Student: The target is a DUF4160 domain-containing protein from Porphyromonas: MPTIFTLYGYRFMFYSNDHEPIHVHAIKGNSRAKFDLFPTVVLVSSSGVKAHELRLLEQIVVENRAHIIEQWLIYFNSDRRYERN

The starting nanobody, numbered sequentially along its chain, is: QVQLVESGGGLVQAGGSLRLSCAASERSFGLPTMGWFRQAPGKEREFVAAITREDGSTDYADSVKGRFTISRDNNKNTISLQMNSLKPEDTAVYYCAASILVTGTTKESKYKHWGQGTQVTVSS

Predicted complex (target, then binder):
Amino acid sequence: MPTIFTLYGYRFMFYSNDHEPIHVHAIKGNSRAKFDLFPTVVLVSSSGVKAHELRLLEQIVVENRAHIIEQWLIYFNSDRRYERN
Amino acid sequence: QVQLVESGGGLVQAGGSLRLSCAASERSFGLPTMGWFRQAPGKEREFVAAITREDGSTDYADSVKGRFTISRDNNKNTISLQMNSLKPEDTAVYYCAASILVTGTTKESKYKHWGQGTQVTVSS
Repeated sequence: MPTIFTLYGYRFMFYSNDHEPIHVHAIKGNSRAKFDLFPTVVLVSSSGVKAHELRLLEQIVVENRAHIIEQWLIYFNSDRRYERN
Repeated sequence: QVQLVESGGGLVQAGGSLRLSCAASERSFGLPTMGWFRQAPGKEREFVAAITREDGSTDYADSVKGRFTISRDNNKNTISLQMNSLKPEDTAVYYCAASILVTGTTKESKYKHWGQGTQVTVSS
């Protein structure tokens, strides 16, 4: 599972078998949140995350949306790159 | 709460050096981008330097390139600004700042956490 970055003890990542629209998971122990990134950032689900932390996670995802999308495209394009190169 | 405290400012002769430090709380030091801004009397605050946590990438204002070096010490929860070959035009209040952008930024509006500032005065 590729980690895009780590902040406040959360790993921000996507699962290698996710073929859904672009999204990101924030994971810290048993605390989890999932955000869709297109067309805007939307909280999809969460478990074990306090309200104030959810707001912080959302702010992180909003501010880093462009970077997360770029890393998502690079990760899935690495399969295409292997096939094309 | 995020807290940033600058130190190391003072009076120095032109051509001299100073090293600024910024102590960050545990939460502040975990922020992915930290940097320095400065504000001279009668001027707007301007970007000086920034460093990212993930890969240590740095960026500098053109006016300080080659003279200033930003660094990060995760073990001491600090960032530093080594300022060499100081000029009178470097006289300013220097502010430590932090952003949640992981890729770095020179834009003041992206920095949401700020220190109180430390005075640097460079005499001719």

Tutor: All structures and binding outcomes here are predictions, with no measurements behind them.

Student: After p.Leu101Pro in CDR3, how well does this binder bind?

Tutor: Probably less well than before. Leu101 rests against Glu63 on a target helix, while the proline mutant has no reliable docked position. Proline restricts the backbone and removes its NH, which may distort the loop.

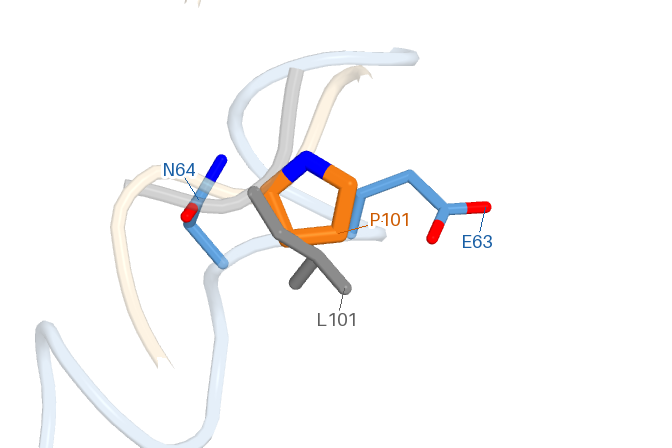
The p.Leu101Pro swap near target Glu63 and Asn64, with the old side chain gray, the new one orange and target residues blue. Dashes in these pictures mark polar contacts in a single prediction; the discussion ignores those that don't recur across predictions.

Student: Any binding penalty from p.Arg53Thr in CDR2 with p.Ile100Trp, p.Leu101Tyr and p.Val102Gln?

Tutor: Yes, a predicted penalty. Arg53 only grazes target Thr6, but residues 100 to 102 lie against the target's Glu63 helix and make backbone hydrogen bonds to its Asn64. The mutant's placement is uncertain. Bulkier or more polar side chains may fit poorly here, though no single swap can be blamed.

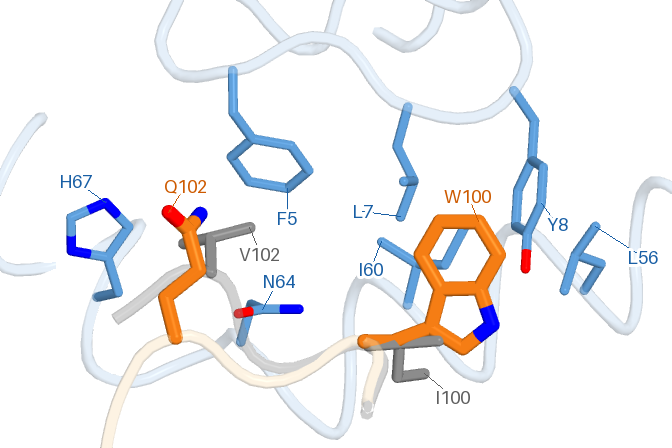
The p.Ile100Trp and p.Val102Gln swaps, overlaid on the parent's pose, near target Phe5, Ile60 and Asn64.

Student: Does combining p.Leu31Tyr in CDR1 with p.Arg53His, p.Glu54Met and p.Val102Tyr undermine what the parent sequence does well?

Tutor: Yes, it is predicted to. In the parent, Leu31 meets target Tyr8, Glu54 meets target Phe5, and Val102 nestles among target Phe5, Asn64 and His67. No dependable complex emerges for the mutant. Crowding by the tyrosines is one possible cause.

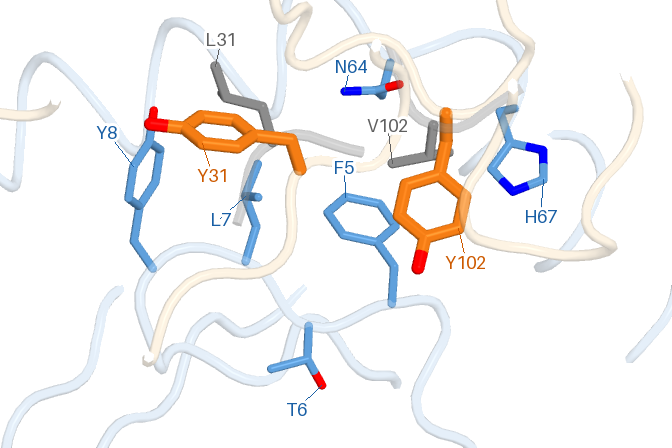
The p.Val102Tyr and p.Leu31Tyr swaps near target Phe5, Tyr8, Asn64 and His67.

Student: How well does it bind after p.Ile100Ser alone?

Tutor: Probably about as well as before, so the parent stays. Serine gives up isoleucine's contacts with target Gln59 and Ile60, but keeps Glu63 and the backbone hydrogen bond to Asn64. Isoleucine's extra bulk apparently adds little.

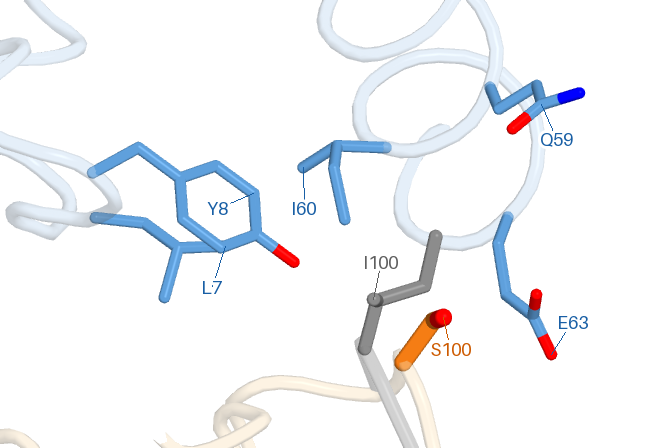
The p.Ile100Ser swap near target Gln59, Ile60 and Glu63.

Student: Is there a penalty for p.Arg53Ala, p.Leu101Gln and p.Lys110Leu together?

Tutor: Yes, a penalty is expected. In the parent, Leu101 leans on target Glu63 and CDR3's Lys110 forms a salt bridge with it. The mutant cannot be placed with confidence. Removing both the hydrophobic side chain and the positive charge beside that glutamate could be responsible.

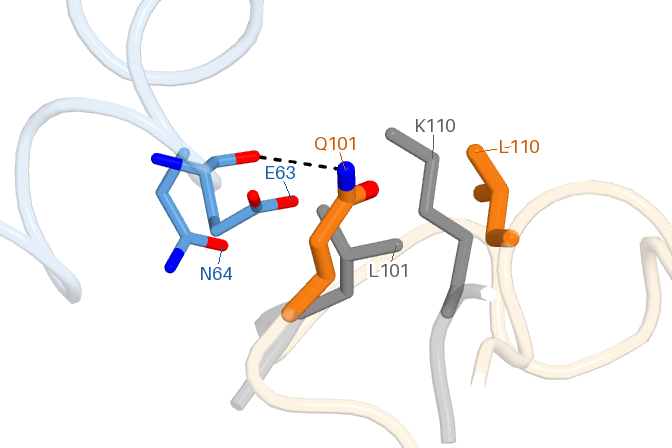
The p.Leu101Gln and p.Lys110Leu swaps near target Glu63 and Asn64.

Student: Does p.Ile100Leu undermine the parent's binding?

Tutor: No, it builds on it, with a large predicted gain, and this becomes the parent sequence. Leucine touches the same target residues, Gln59, Ile60 and Glu63, and keeps the backbone bond to Asn64. The binder's Glu54 also gains a hydrogen bond to the backbone of target Thr6. Leucine branches farther from the backbone than isoleucine, which may let the nanobody seat more comfortably.

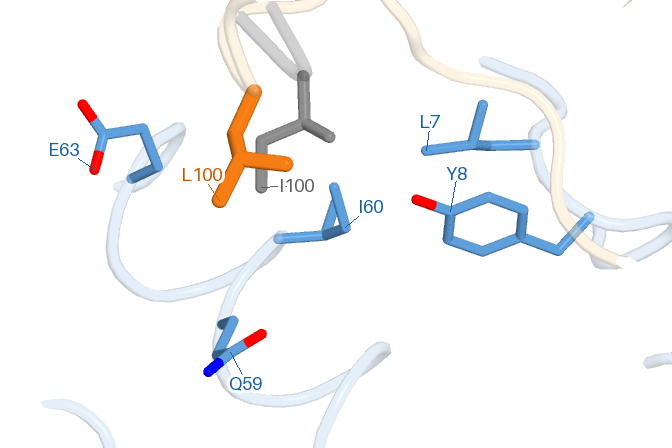
The p.Ile100Leu swap near target Gln59, Ile60 and Glu63.

Student: After p.Phe29Tyr, p.Thr103Ile and p.Thr106Pro, how well does it bind?

Tutor: Probably about as well as its parent, so these are not kept. CDR1's Phe29 lies against target Tyr8, His52, Glu53 and Leu56, and tyrosine retains all but His52. Ile103 meets target His67 as threonine does, position 106 makes no lasting contact, and Glu54 adds packing against target Thr6.

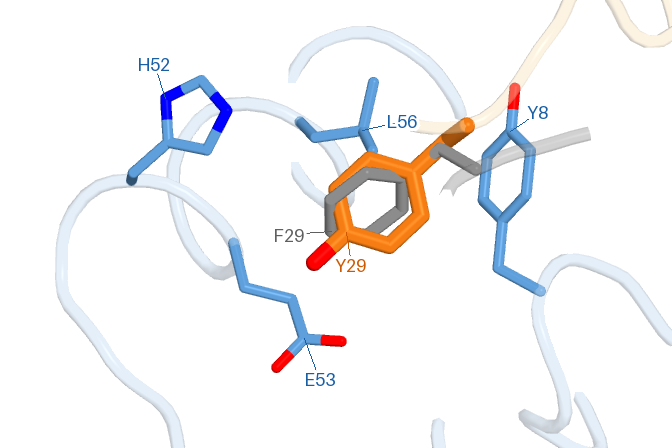
The p.Phe29Tyr swap near target Tyr8, His52, Glu53 and Leu56.

Student: Any penalty from p.Phe29Tyr and p.Thr103Ile with p.Lys107Ser instead?

Tutor: None predicted, and no bonus either, so the parent stands. Tyr29 now touches only target Tyr8, Ile103 still meets target His67, and neither residue at 107 engages the target steadily. The ring's other contacts seem dispensable in this combination.

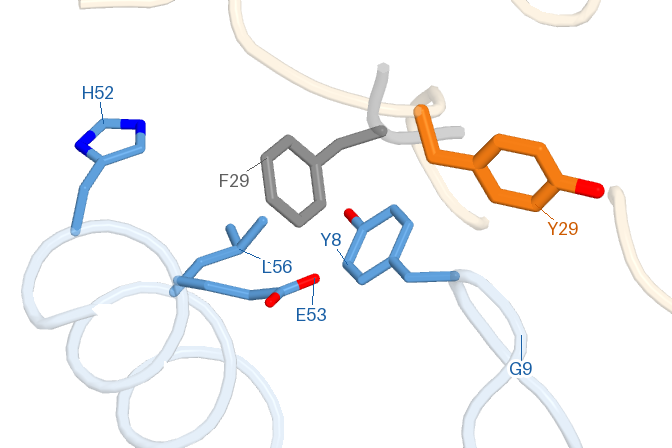
The p.Phe29Tyr swap with target Tyr8, Gly9, His52, Glu53 and Leu56.

Student: Does p.Leu100Asn weaken what the parent already achieves?

Tutor: Yes, according to the prediction. Asparagine keeps target Ile60, Glu63 and the backbone bond to Asn64, but loses Gln59. It resembles leucine in shape, so its polar amide is probably a poorer neighbor for the target's hydrophobic Ile60.

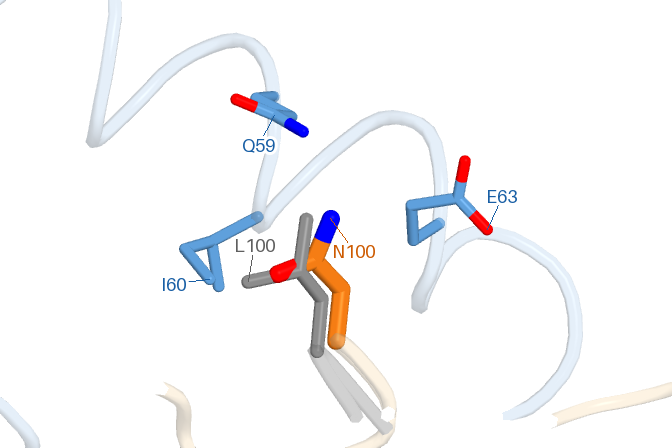
The p.Leu100Asn swap near target Gln59, Ile60 and Glu63.

Student: How does binding fare after p.Phe29Asn, p.Glu54Ile, p.Leu100Ser and p.Lys112Asn?

Tutor: Probably far worse, and no trustworthy arrangement is found. These swaps remove the ring beside target Tyr8, the side chain bonding to target Thr6 and the leucine against target Ile60. CDR3's Lys112 only brushes target Glu63 to begin with. The losses may add up, but their shares are unknown.

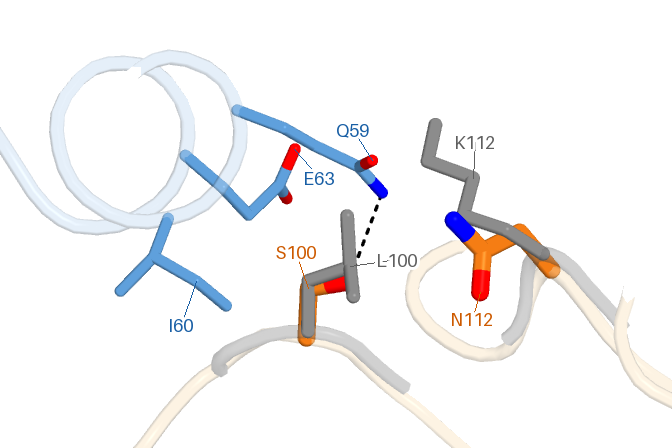
The p.Leu100Ser and p.Lys112Asn swaps near target Gln59, Ile60 and Glu63.

Student: Any cost from p.Ser28Thr, p.Pro32Gly, p.Glu54Gln and p.Leu100Ile?

Tutor: Yes, a computed penalty. Position 28 stays without steady contact, while Gly32 hardly reaches target Leu7, which proline covers. Gln54 keeps target Phe5 but loses the Thr6 hydrogen bond. Ile100 retains leucine's partners, and Lys110 regains its salt bridge to target Glu63. Given the earlier single swap, returning to isoleucine could explain much of the drop.

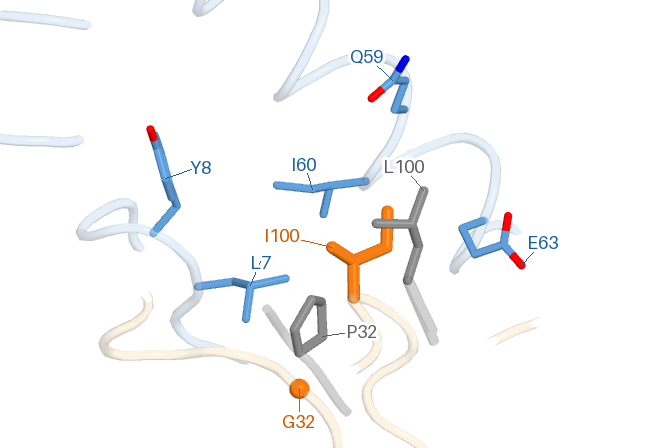
The p.Leu100Ile and p.Pro32Gly swaps near target Leu7, Tyr8, Ile60 and Glu63.

Student: Do p.Phe29Glu, p.Gly30Arg and p.Leu100Ser undermine the parent?

Tutor: Yes, severely in the prediction, which leaves the docking unresolved. The parent's Gly30 makes a backbone hydrogen bond to target Tyr8, and arginine may not suit that backbone shape. Glu29 would replace a ring with a negative charge near target Glu53, and Ser100 gives up leucine's hydrophobic surface. Any of these could contribute.

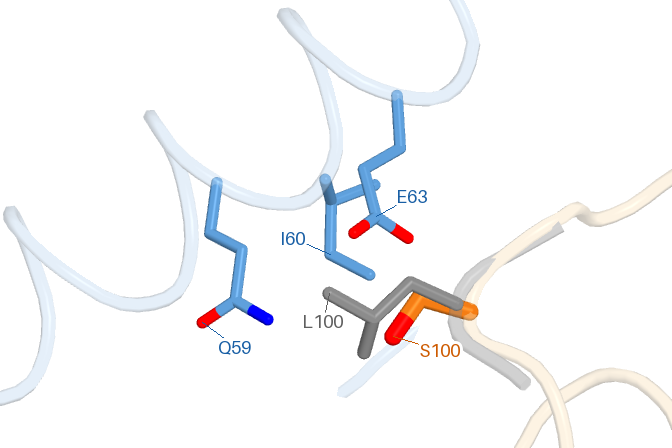
The p.Leu100Ser swap beside target Gln59, Ile60 and Glu63.

Student: After p.Phe29Tyr, p.Ser57Arg, p.Ser99Thr and p.Thr103Ile, how well does it bind?

Tutor: Probably better than before, and all four enter the parent sequence. Tyr29 keeps target Tyr8 and Leu56 but not His52 or Glu53, and Ile103 stays on target His67. Thr99 gains a faint touch on target Glu63, while CDR2's position 57 still has no stable contact. The swaps at 29 and 103 brought no gain in earlier combinations, and these contacts don't explain the improvement.

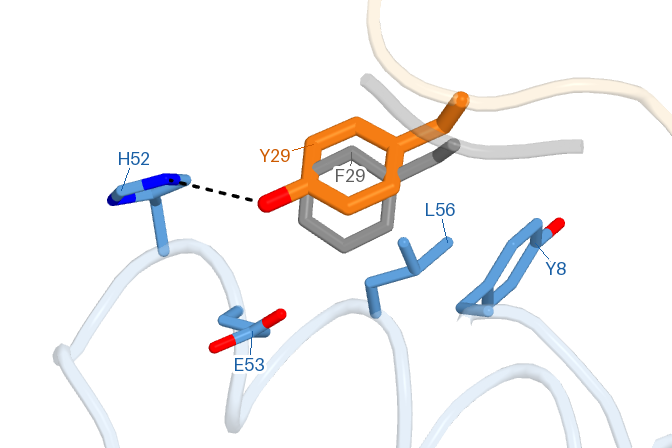
The p.Phe29Tyr swap beside target Tyr8, His52, Glu53 and Leu56.

Student: Any binding penalty from p.Leu101Ile?

Tutor: Yes, a large one is predicted. Leu101 now lies against target Glu63 and Asn64, whereas isoleucine reaches only Glu63. The binder's Tyr29 also loses target Tyr8. Branching next to the backbone may shift the loop enough to disturb distant contacts.

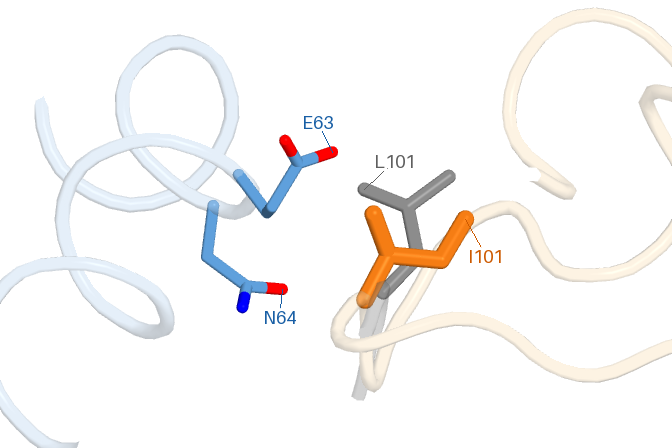
The p.Leu101Ile swap near target Glu63 and Asn64.

Student: Does p.Val102Trp undercut the parent's strengths?

Tutor: Yes, predicted binding falls sharply. Valine fits against target Phe5 and Asn64, with a backbone hydrogen bond to the latter, while the tryptophan mutant has no convincing bound position. The space probably needs a compact side chain, consistent with the earlier glutamine and tyrosine mutants, though those carried other swaps.

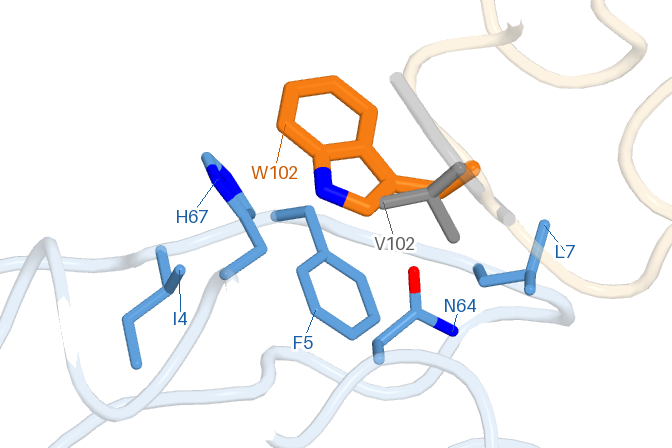
The p.Val102Trp swap near target Phe5, Leu7, Asn64 and His67.

Student: How well does it bind with p.Leu31Ser, p.Gly104Pro and p.Thr106Pro?

Tutor: Probably better, and the parent sequence takes all three. Position 31 only skims target Tyr8 before and after, and neither 104 nor 106 holds a steady contact. Glu54 gains target Leu7, while Leu100 loses target Gln59. The prolines might stiffen CDR3 in a useful shape, but no swap is tested alone.

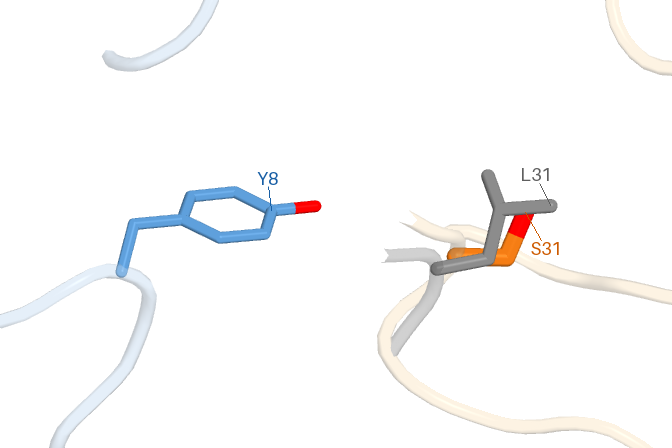
The p.Leu31Ser swap near target Tyr8.

Student: Is there a penalty for p.Pro32Arg?

Tutor: Yes, one is predicted. Arginine trades proline's contact with target Leu7 for packing and a hydrogen bond with Tyr8. Ser28 also gains target Tyr8, and Leu100 regains target Gln59. However, Tyr29 loses target Leu56 and its hydrogen bond to Glu53, and Gly30 loses its backbone bond to target Tyr8. The new contacts seem to come at the expense of CDR1's fit.

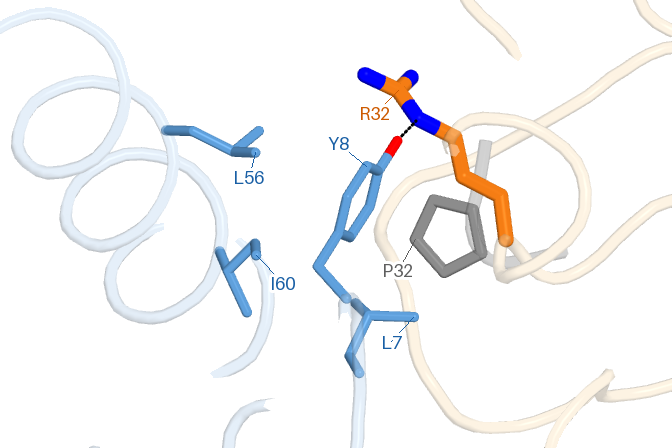
The p.Pro32Arg swap near target Leu7, Tyr8, Leu56 and Ile60.

Student: Which design is best overall?

Tutor: The one carrying p.Phe29Tyr, p.Leu31Ser, p.Ser57Arg, p.Ser99Thr, p.Ile100Leu, p.Thr103Ile, p.Gly104Pro and p.Thr106Pro. It has a confidently modelled interface and is predicted to bind far better than the start.

Its sequence is: QVQLVESGGGLVQAGGSLRLSCAASERSYGSPTMGWFRQAPGKEREFVAAITREDGRTDYADSVKGRFTISRDNNKNTISLQMNSLKPEDTAVYYCAATLLVIPTPKESKYKHWGQGTQVTVSS

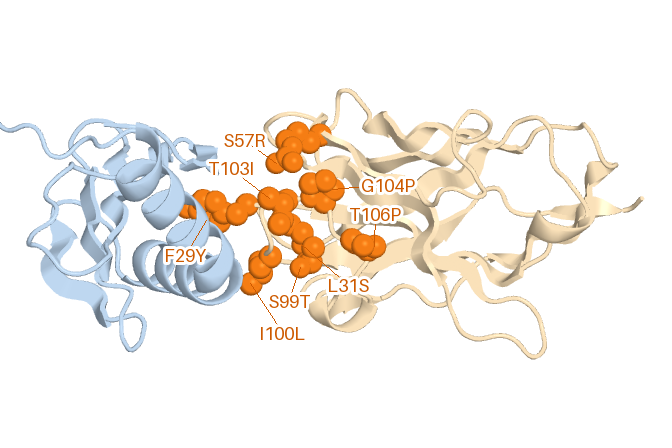
The whole final complex, with the target pale blue, the binder pale orange and side chains that differ from the start as orange spheres.

Student: So what does this target want from a binder?

Tutor: The predictions favor a closely fitted hydrophobic CDR3 stretch: Leu100 against target Ile60 and Glu63, Leu101 against target Glu63 and Asn64, and compact Val102 against target Phe5. The backbones of 100 and 102 hydrogen-bond to target Asn64. Shape matters, since leucine beats isoleucine at both 100 and 101. Position 103 accepts threonine or isoleucine beside target His67.

In CDR1, they favor an aromatic ring at 29 near target Tyr8 and Leu56, Gly30 bonding to target Tyr8, and Pro32 on target Leu7. CDR2's Glu54 covers target Thr6 and Leu7. Prolines at 104 and 106 belong to the best design, though their individual value is uncertain.

The predictions argue against small polar residues in place of Leu100, proline at 101, bulk at 102, and arginine at 32, where new contacts displace existing ones.